Side-chain replacements in a minibinder against an Actinomycetes carrier domain

The target is a carrier domain-containing protein from Actinomycetes.

Target sequence: MSVTPQDAAATVMPSLDELRGVVAEILDADAADVTDDADFMADLEVDSLMALEVVVVLEKRFGVKFSESELRQVTSLRQAHQLLDRKIPAL

Starting binder sequence: SEKAFRKLVEILNFFIEPLMEFFLATLQLKRIKSEEARRFLREAQGILNLLRELDAEEELSPEKMEEIKAKIEDFAARAKKFLAEERARQ

Modelled complex:
Amino acid sequence: MSVTPQDAAATVMPSLDELRGVVAEILDADAADVTDDADFMADLEVDSLMALEVVVVLEKRFGVKFSESELRQVTSLRQAHQLLDRKIPAL
Amino acid sequence: SEKAFRKLVEILNFFIEPLMEFFLATLQLKRIKSEEARRFLREAQGILNLLRELDAEEELSPEKMEEIKAKIEDFAARAKKFLAEERARQ
């Protein structure tokens, strides 16, 4: 019996590279430029609305909700990935 | 700044449900190579510009917020219908 998303309400923790692809698509950016620690606004020139777009899409896609303090902390791909790891239940 | 961040979060909280549908539709639209999809994406950019203008104002106008929310909801509904029709053709 395989482990499937239906057991966790269709939620699967992405790898960092999978998340990079998702974020790069949202930002219309080259995945190679979305490095693990690049600051979305300072290094990738994403404005605050586009940065929040990334967060909102991640919430919907992974069925999670980020608090205001968590949103304030997430400025890079690595931080977004770490936050998702904390919010998505382990199987 | 702290004030700017809090205002943007306030805007997001007001628009949260239609924005989820709005952003998800724009992601799907970017994958379609047609003139109609490009027209949708230009409209989406116009709506985002309205949100940026709202965020730049000293005070948030409830009337403007409701007007923009209606535009987001209308866009999302039309885009979802188009995307469903595109999937049926695929």

All structures and binding effects described here are predicted by computation, and none is measured in a laboratory.

1. Would you expect p.Asp55Phe, in helix 2 of the starting binder, to destabilise the binder–target complex? Result: No, the complex is likely stabilised. Asp55 has no lasting contact with the target, whereas Phe55 lies against target Ser48, Leu49 and Leu52. Binder Ile11 also gains target Leu52 and binder Met20 gains target Glu59, while binder Leu8 leaves target Ser48. An aromatic ring probably covers the target's leucines better than a small, charged side chain can. This variant becomes the working design.

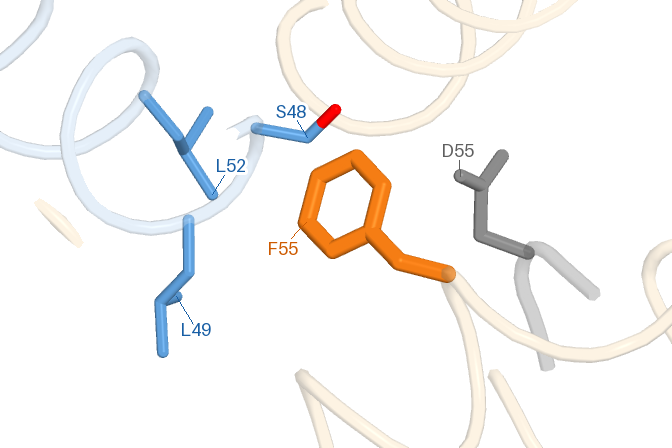
The p.Asp55Phe replacement beside target Ser48, Leu49 and Leu52, with the old side chain gray, the new one orange and target residues blue. These views use one predicted model apiece and draw its polar contacts as dashes; only those that persist from model to model count as bonds in the text.

2. Relative to the working design, would p.Arg52Glu in helix 2 be expected to raise or lower binding? Result: Neither; it would likely leave binding about the same. Binder Arg52 forms a salt bridge with target Asp47 and rests on target Leu49. Glutamate keeps the leucine contact but puts a negative charge near Asp47. That would ordinarily be unfavorable, and the contacts do not explain why it is tolerated. Arg52 stays.

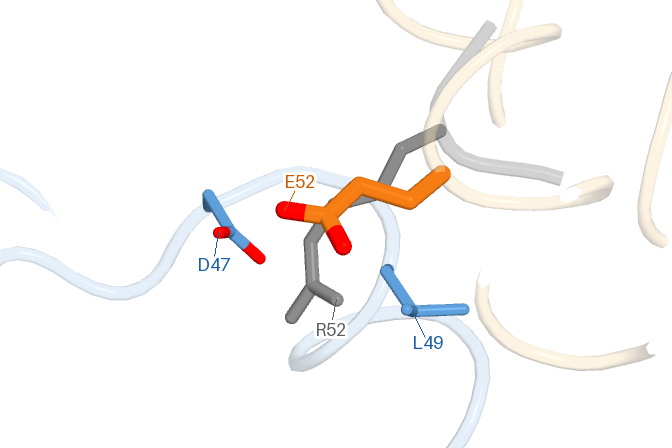
The p.Arg52Glu replacement with target Asp47 and Leu49.

3. What is the expected binding outcome of p.Phe23Asn in helix 1? Result: Likely impaired relative to the working design. The binder's Phe23 ring covers target Glu53, Val56 and Val57. Asparagine instead makes a hydrogen bond to Glu53, and the binder sits differently on the target. The polar bond seems a poor exchange for nonpolar packing against the valines, although the shift complicates a purely local explanation. Phe23 is kept.

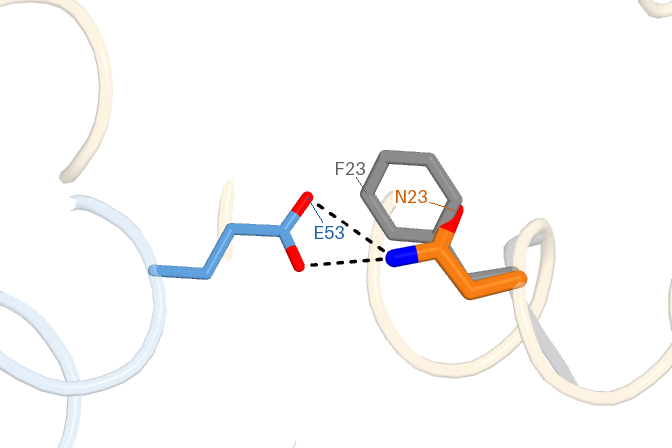
The p.Phe23Asn replacement near target Glu53, with the old binder superimposed on the new pose.

4. Which label fits p.Phe5Asn in helix 1: beneficial, detrimental or neutral? Result: Detrimental, by prediction. Binder Phe5 nestles against target Glu68, Leu71 and Arg72, but asparagine only grazes Arg72. The salt bridge from binder Glu2 to that arginine is also lost. The ring plausibly covers both the leucine and the carbon stems of the charged residues, steadying this end of the helix. The replacement is dropped.

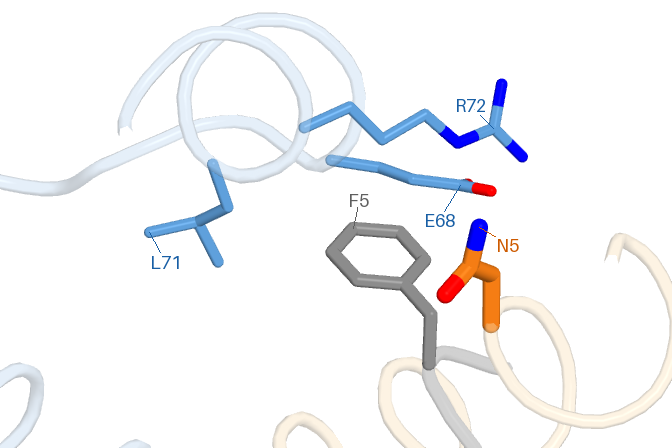
The p.Phe5Asn replacement with target Glu68, Leu71 and Arg72.

5. Would you expect p.Phe55Ser in helix 2 to destabilise the complex? Result: Yes, the complex is likely destabilised. Serine gives up the ring's contacts with target Ser48, Leu49 and Leu52, and binder Leu19 parts from target Val56. Binder Leu8 returns to target Ser48, apparently without compensating. Since both serine and aspartate fare worse than phenylalanine, the gain in trial 1 probably reflects added packing more than the removal of a charge. Phe55 remains.

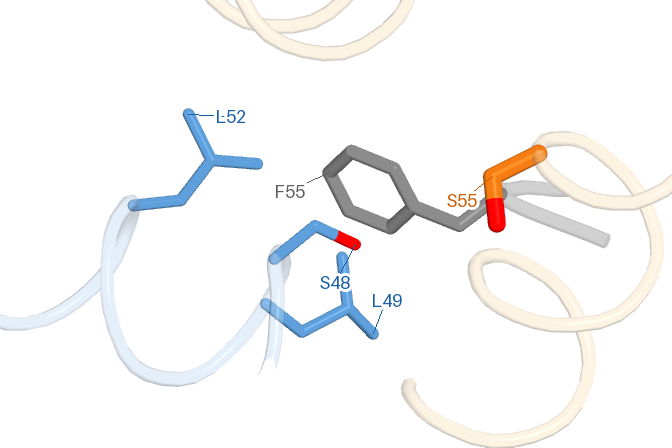
The p.Phe55Ser replacement with target Ser48, Leu49 and Leu52.

6. Would p.Glu2Thr, at the start of helix 1, be expected to raise or lower binding? Result: Lower it, most likely. In the working design, Glu2 pairs with target Arg72 in a salt bridge. Threonine, shorter and uncharged, finds no steady partner, and binder Ile11 and Met20 lose touch with target Leu52 and Glu59, respectively. The charge pair may help tether the end of the helix. Glu2 is retained.

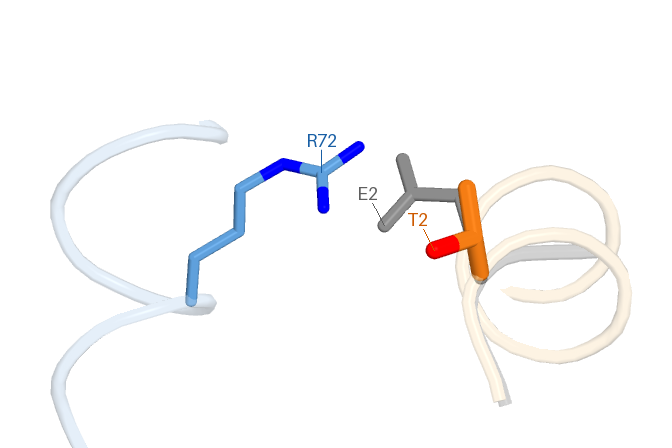
The p.Glu2Thr replacement with target Arg72.

7. What binding outcome is expected for p.Leu12Met in helix 1? Result: Likely impaired relative to the working design. Binder Leu12 sits against target Leu52 and Val55. Methionine keeps both and extends to target Leu71, while binder Ile11 loses target Leu52. The contacts alone do not account for the decline, though one possibility is that ordering a flexible methionine costs more than its extra reach returns. The replacement is not adopted.

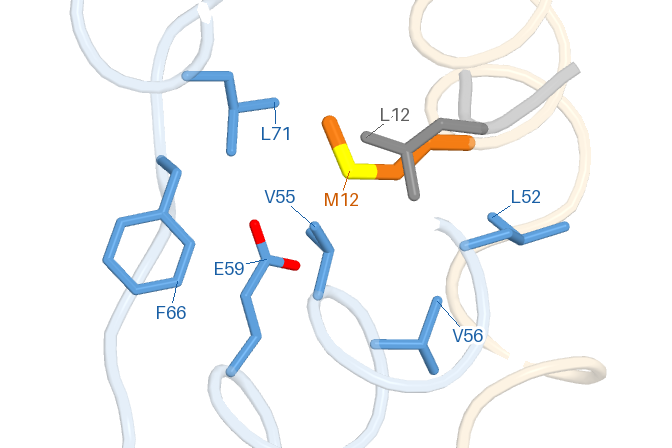
The p.Leu12Met replacement among target Leu52, Val55, Val56, Glu59, Phe66 and Leu71.

8. Is p.Phe23Gln in helix 1, together with p.Leu51Phe in helix 2, beneficial, detrimental or neutral? Result: Predicted to be detrimental. Binder Gln23 keeps target Val56 but loses the ring's contacts with Glu53 and Val57, and binder Leu27 separates from target Glu25 and Val57. Binder Phe51 adds target Leu52 to the Leu49 contact that leucine already makes. Trial 3 suggests that losing Phe23 is the costly part, but neither replacement is tested alone. Neither is carried forward.

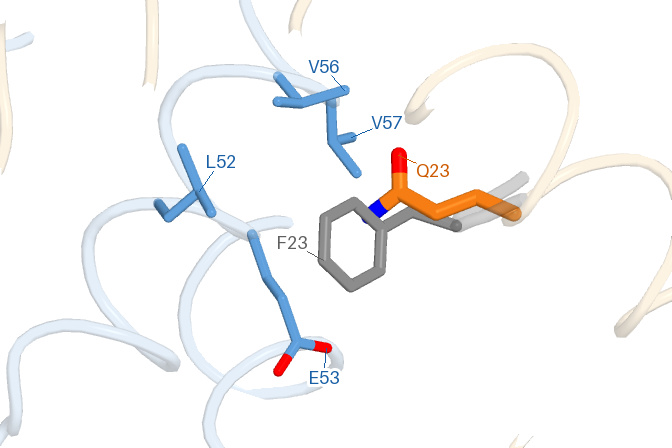
The p.Phe23Gln replacement with target Leu52, Glu53, Val56 and Val57.

9. Would you expect p.Glu2Arg in helix 1 to destabilise the complex? Result: Yes, it is likely destabilised. The salt bridge to target Arg72 gives way to neighboring positive charges, and binder Met20 loses target Glu59. Repulsion may contribute, but uncharged threonine also fares worse here, so the simplest inference is that the acidic partner for Arg72 is missed in both cases. The working design keeps Glu2.

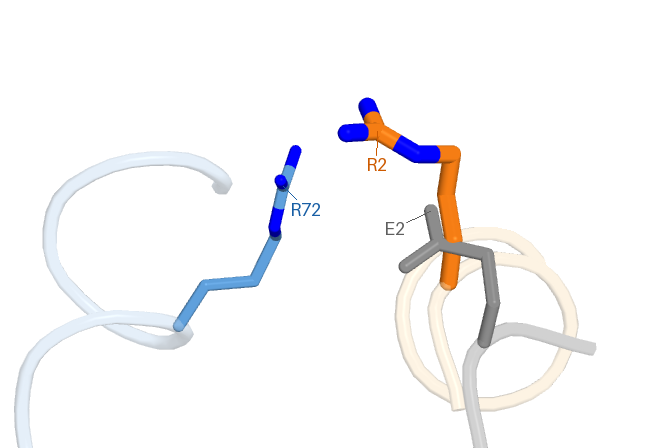
The p.Glu2Arg replacement with target Arg72.

10. Would p.Arg87His in helix 3 be expected to raise or lower binding? Result: Neither; binding would likely stay much the same. Neither arginine nor histidine makes a persistent target contact from this position near the binder's C terminus. The binder engages through helices 1 and 2, so a change of size and charge here presumably has little to act on. Arg87 stays.

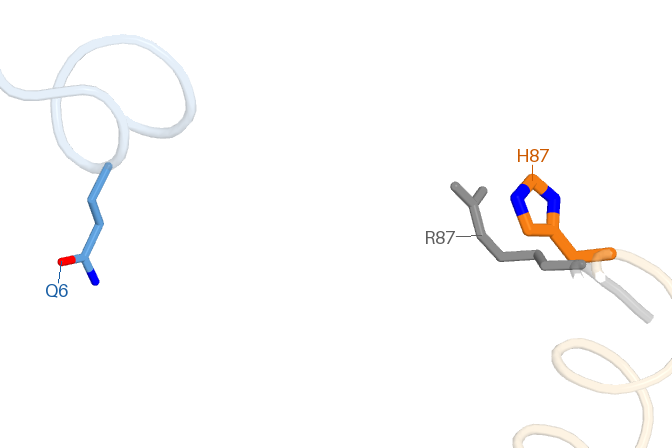
The p.Arg87His replacement, shown with target Gln6.

11. What is the expected binding outcome of p.Leu12Tyr in helix 1? Result: Likely much improved relative to the working design. Tyrosine preserves leucine's contacts with target Leu52 and Val55, adds target Glu59 and Leu71, and forms hydrogen bonds to target Glu59 and Lys65. Binder Ile11 and Leu19 lose target Leu52 and Val56, respectively. Methionine also reaches Leu71 yet fares worse, so the advantage probably lies in a rigid ring that spans the nonpolar patch and presents a hydroxyl to its charged rim. Tyr12 enters the working design.

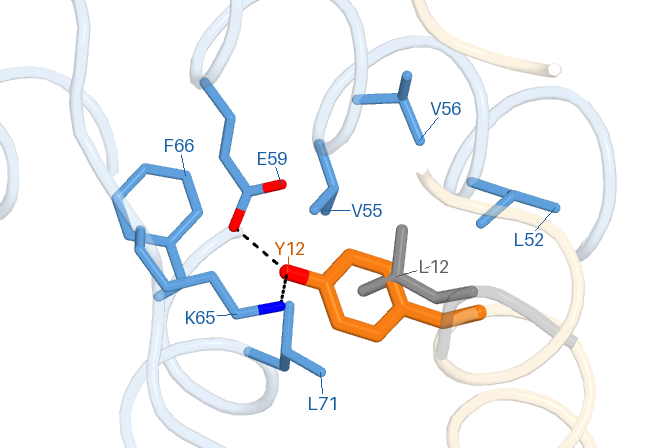
The p.Leu12Tyr replacement among target Leu52, Val55, Val56, Glu59, Lys65, Phe66 and Leu71.

12. Which label fits p.Phe23Tyr in helix 1: beneficial, detrimental or neutral? Result: Detrimental, as modelled. Both rings lie against target Glu53, Val56 and Val57, so the contacts leave the difference unexplained. Unlike binder Tyr12, this tyrosine makes no hydrogen bond to the target, and its hydroxyl may be partly shielded from water without gaining a partner. Phe23 is kept.

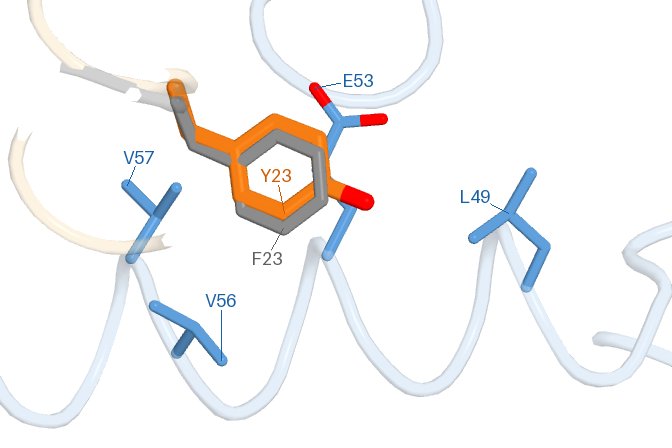
The p.Phe23Tyr replacement with target Leu49, Glu53, Val56 and Val57.

13. With Tyr12 now in the binder, would you expect p.Phe23Asn to destabilise the complex? Result: Yes, it is likely destabilised by a large margin. In place of the ring's packing against target Glu53, Val56 and Val57, asparagine merely brushes Val56. Binder Phe55 loses target Leu52, and binder Met20 loses target Glu59. A new hydrogen bond from Tyr12 to the backbone of target Phe66 does not appear to compensate. As in trial 3, the valines seem to need a broad nonpolar partner, and Phe23 stays.

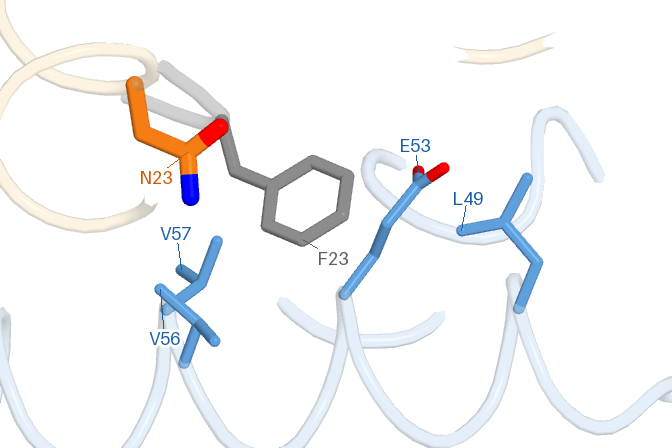
The p.Phe23Asn replacement with target Leu49, Glu53, Val56 and Val57.

14. Would p.Arg52His in helix 2 be expected to raise or lower binding? Result: Lower it, most likely. Histidine retains arginine's contact with target Leu49 but lacks its salt bridge to target Asp47. Blaming that loss is tempting, yet glutamate also loses the bridge in trial 2, in an earlier working design, at no apparent cost. The contacts therefore do not settle why histidine does worse. Binder Arg52 is retained.

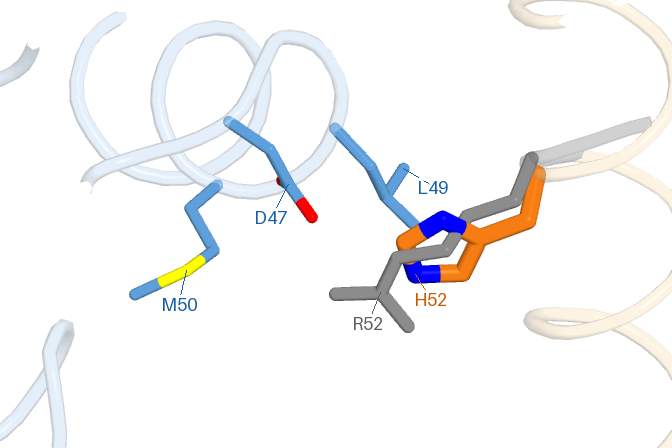
The p.Arg52His replacement with target Asp47, Leu49 and Met50.

15. What binding outcome is expected for p.Leu48Arg in helix 2? Result: Likely improved relative to the working design. Like leucine, arginine leans on target Leu49, and it adds a salt bridge to target Glu53. Binder Tyr12, Phe23 and Leu24 pick up target Val56, Leu49 and Lys60, respectively, while binder Met20 loses target Glu59. Arginine can offer a nonpolar stem and a charged tip at once, but the gain could also come from the adjusted packing elsewhere. Arg48 joins the working design.

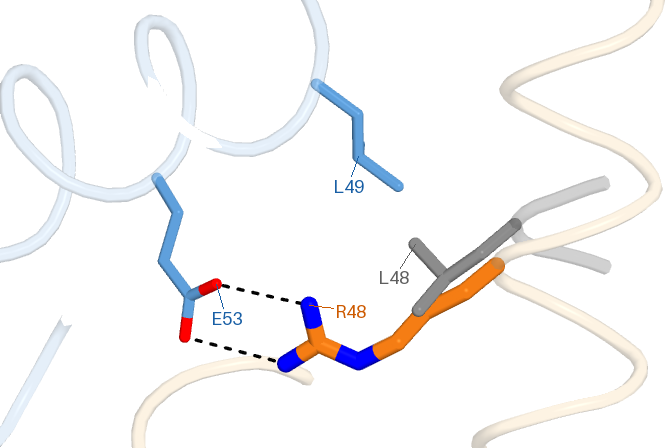
The p.Leu48Arg replacement with target Leu49 and Glu53.

16. Is p.Leu8Phe together with p.Ile16Arg, both in helix 1, beneficial, detrimental or neutral? Result: Predicted to be beneficial. Binder Leu8 only skims target Ser48, whereas Phe8 settles against target Ala51 and Leu52. Binder Arg16 trades isoleucine's contact with target Val56 for packing against target Glu59 and Lys65, a salt bridge to Glu59 and a hydrogen bond to the backbone of target Val64. Binder Glu21 also gains a salt bridge to target Lys60. Against this, Arg16 brings positive charge near Lys65, which loses its hydrogen bond to binder Tyr12. The additions seem to outweigh the costs, though neither replacement can be credited separately. Both are carried forward.

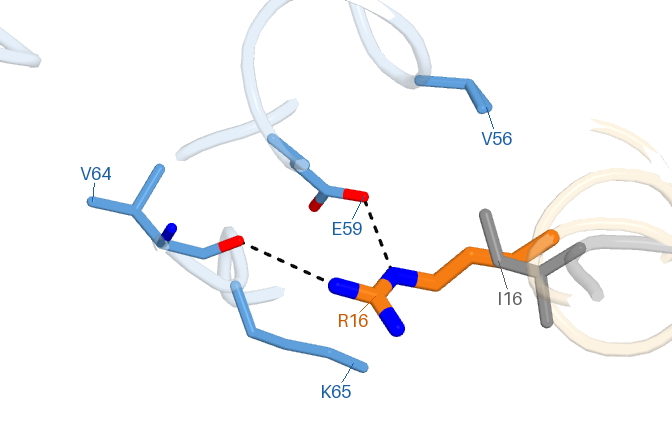
The p.Ile16Arg replacement with target Val56, Glu59, Val64 and Lys65.

17. Would you expect p.Arg48Val in helix 2 to destabilise the complex? Result: No, complex stability likely stays about the same. Valine still touches target Leu49, but the salt bridge to target Glu53 disappears, as does the contact between binder Leu24 and target Lys60. The bridge thus appears dispensable, which cautions against crediting it for trial 15. Leucine, arginine and valine all contact Leu49, and why leucine is the least favored remains unclear. The working design keeps Arg48.

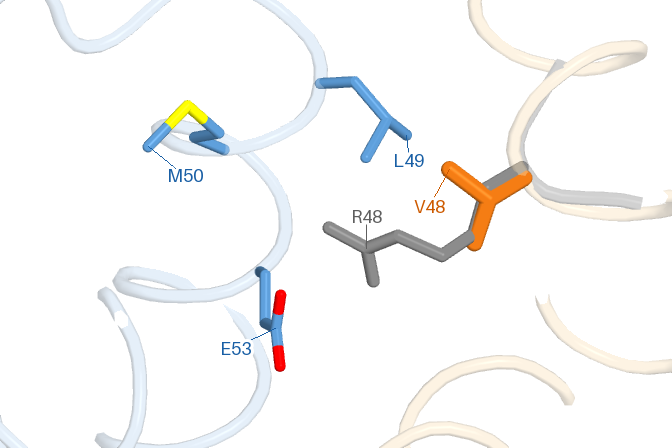
The p.Arg48Val replacement with target Leu49, Met50 and Glu53.

The best design overall comes from trial 16. It carries p.Leu8Phe, p.Leu12Tyr, p.Ile16Arg, p.Leu48Arg and p.Asp55Phe, has a confidently modelled interface and is predicted to bind far better than the starting binder.

Final binder sequence: SEKAFRKFVEIYNFFREPLMEFFLATLQLKRIKSEEARRFLREAQGIRNLLRELFAEEELSPEKMEEIKAKIEDFAARAKKFLAEERARQ

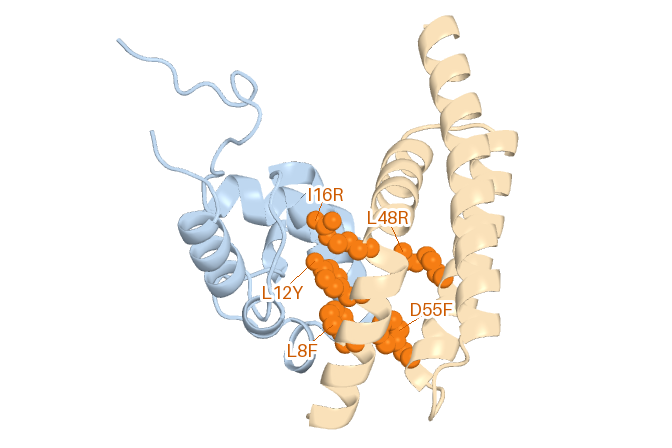
The whole final complex, with the target pale blue, the binder pale orange and side chains that differ from the start as orange spheres.

For this target, the predictions favor aromatic side chains on binder helices 1 and 2 that cover its nonpolar surface. Phenylalanine suits binder position 5 against target Leu71 and its charged neighbors, position 23 against target Val56 and Val57, and position 55 against target Leu49 and Leu52. Tyrosine at binder position 12 gives the largest predicted gain, combining packing with a hydrogen bond to target Glu59. Binder Phe8 and Arg16 are favored as a pair.

Around this core, the predictions favor glutamate at binder position 2, opposite target Arg72. Charge seems less decisive on helix 2, where arginine and valine fare similarly at position 48, as do arginine and glutamate at position 52.

The predictions discourage small polar side chains at binder positions 5, 23 and 55, and even tyrosine at 23. They also disfavor threonine or arginine at 2, methionine at 12 and histidine at 52. An extra contact or salt bridge does not always improve predicted binding, whereas every trial that removes an aromatic ring from this interface lowers it.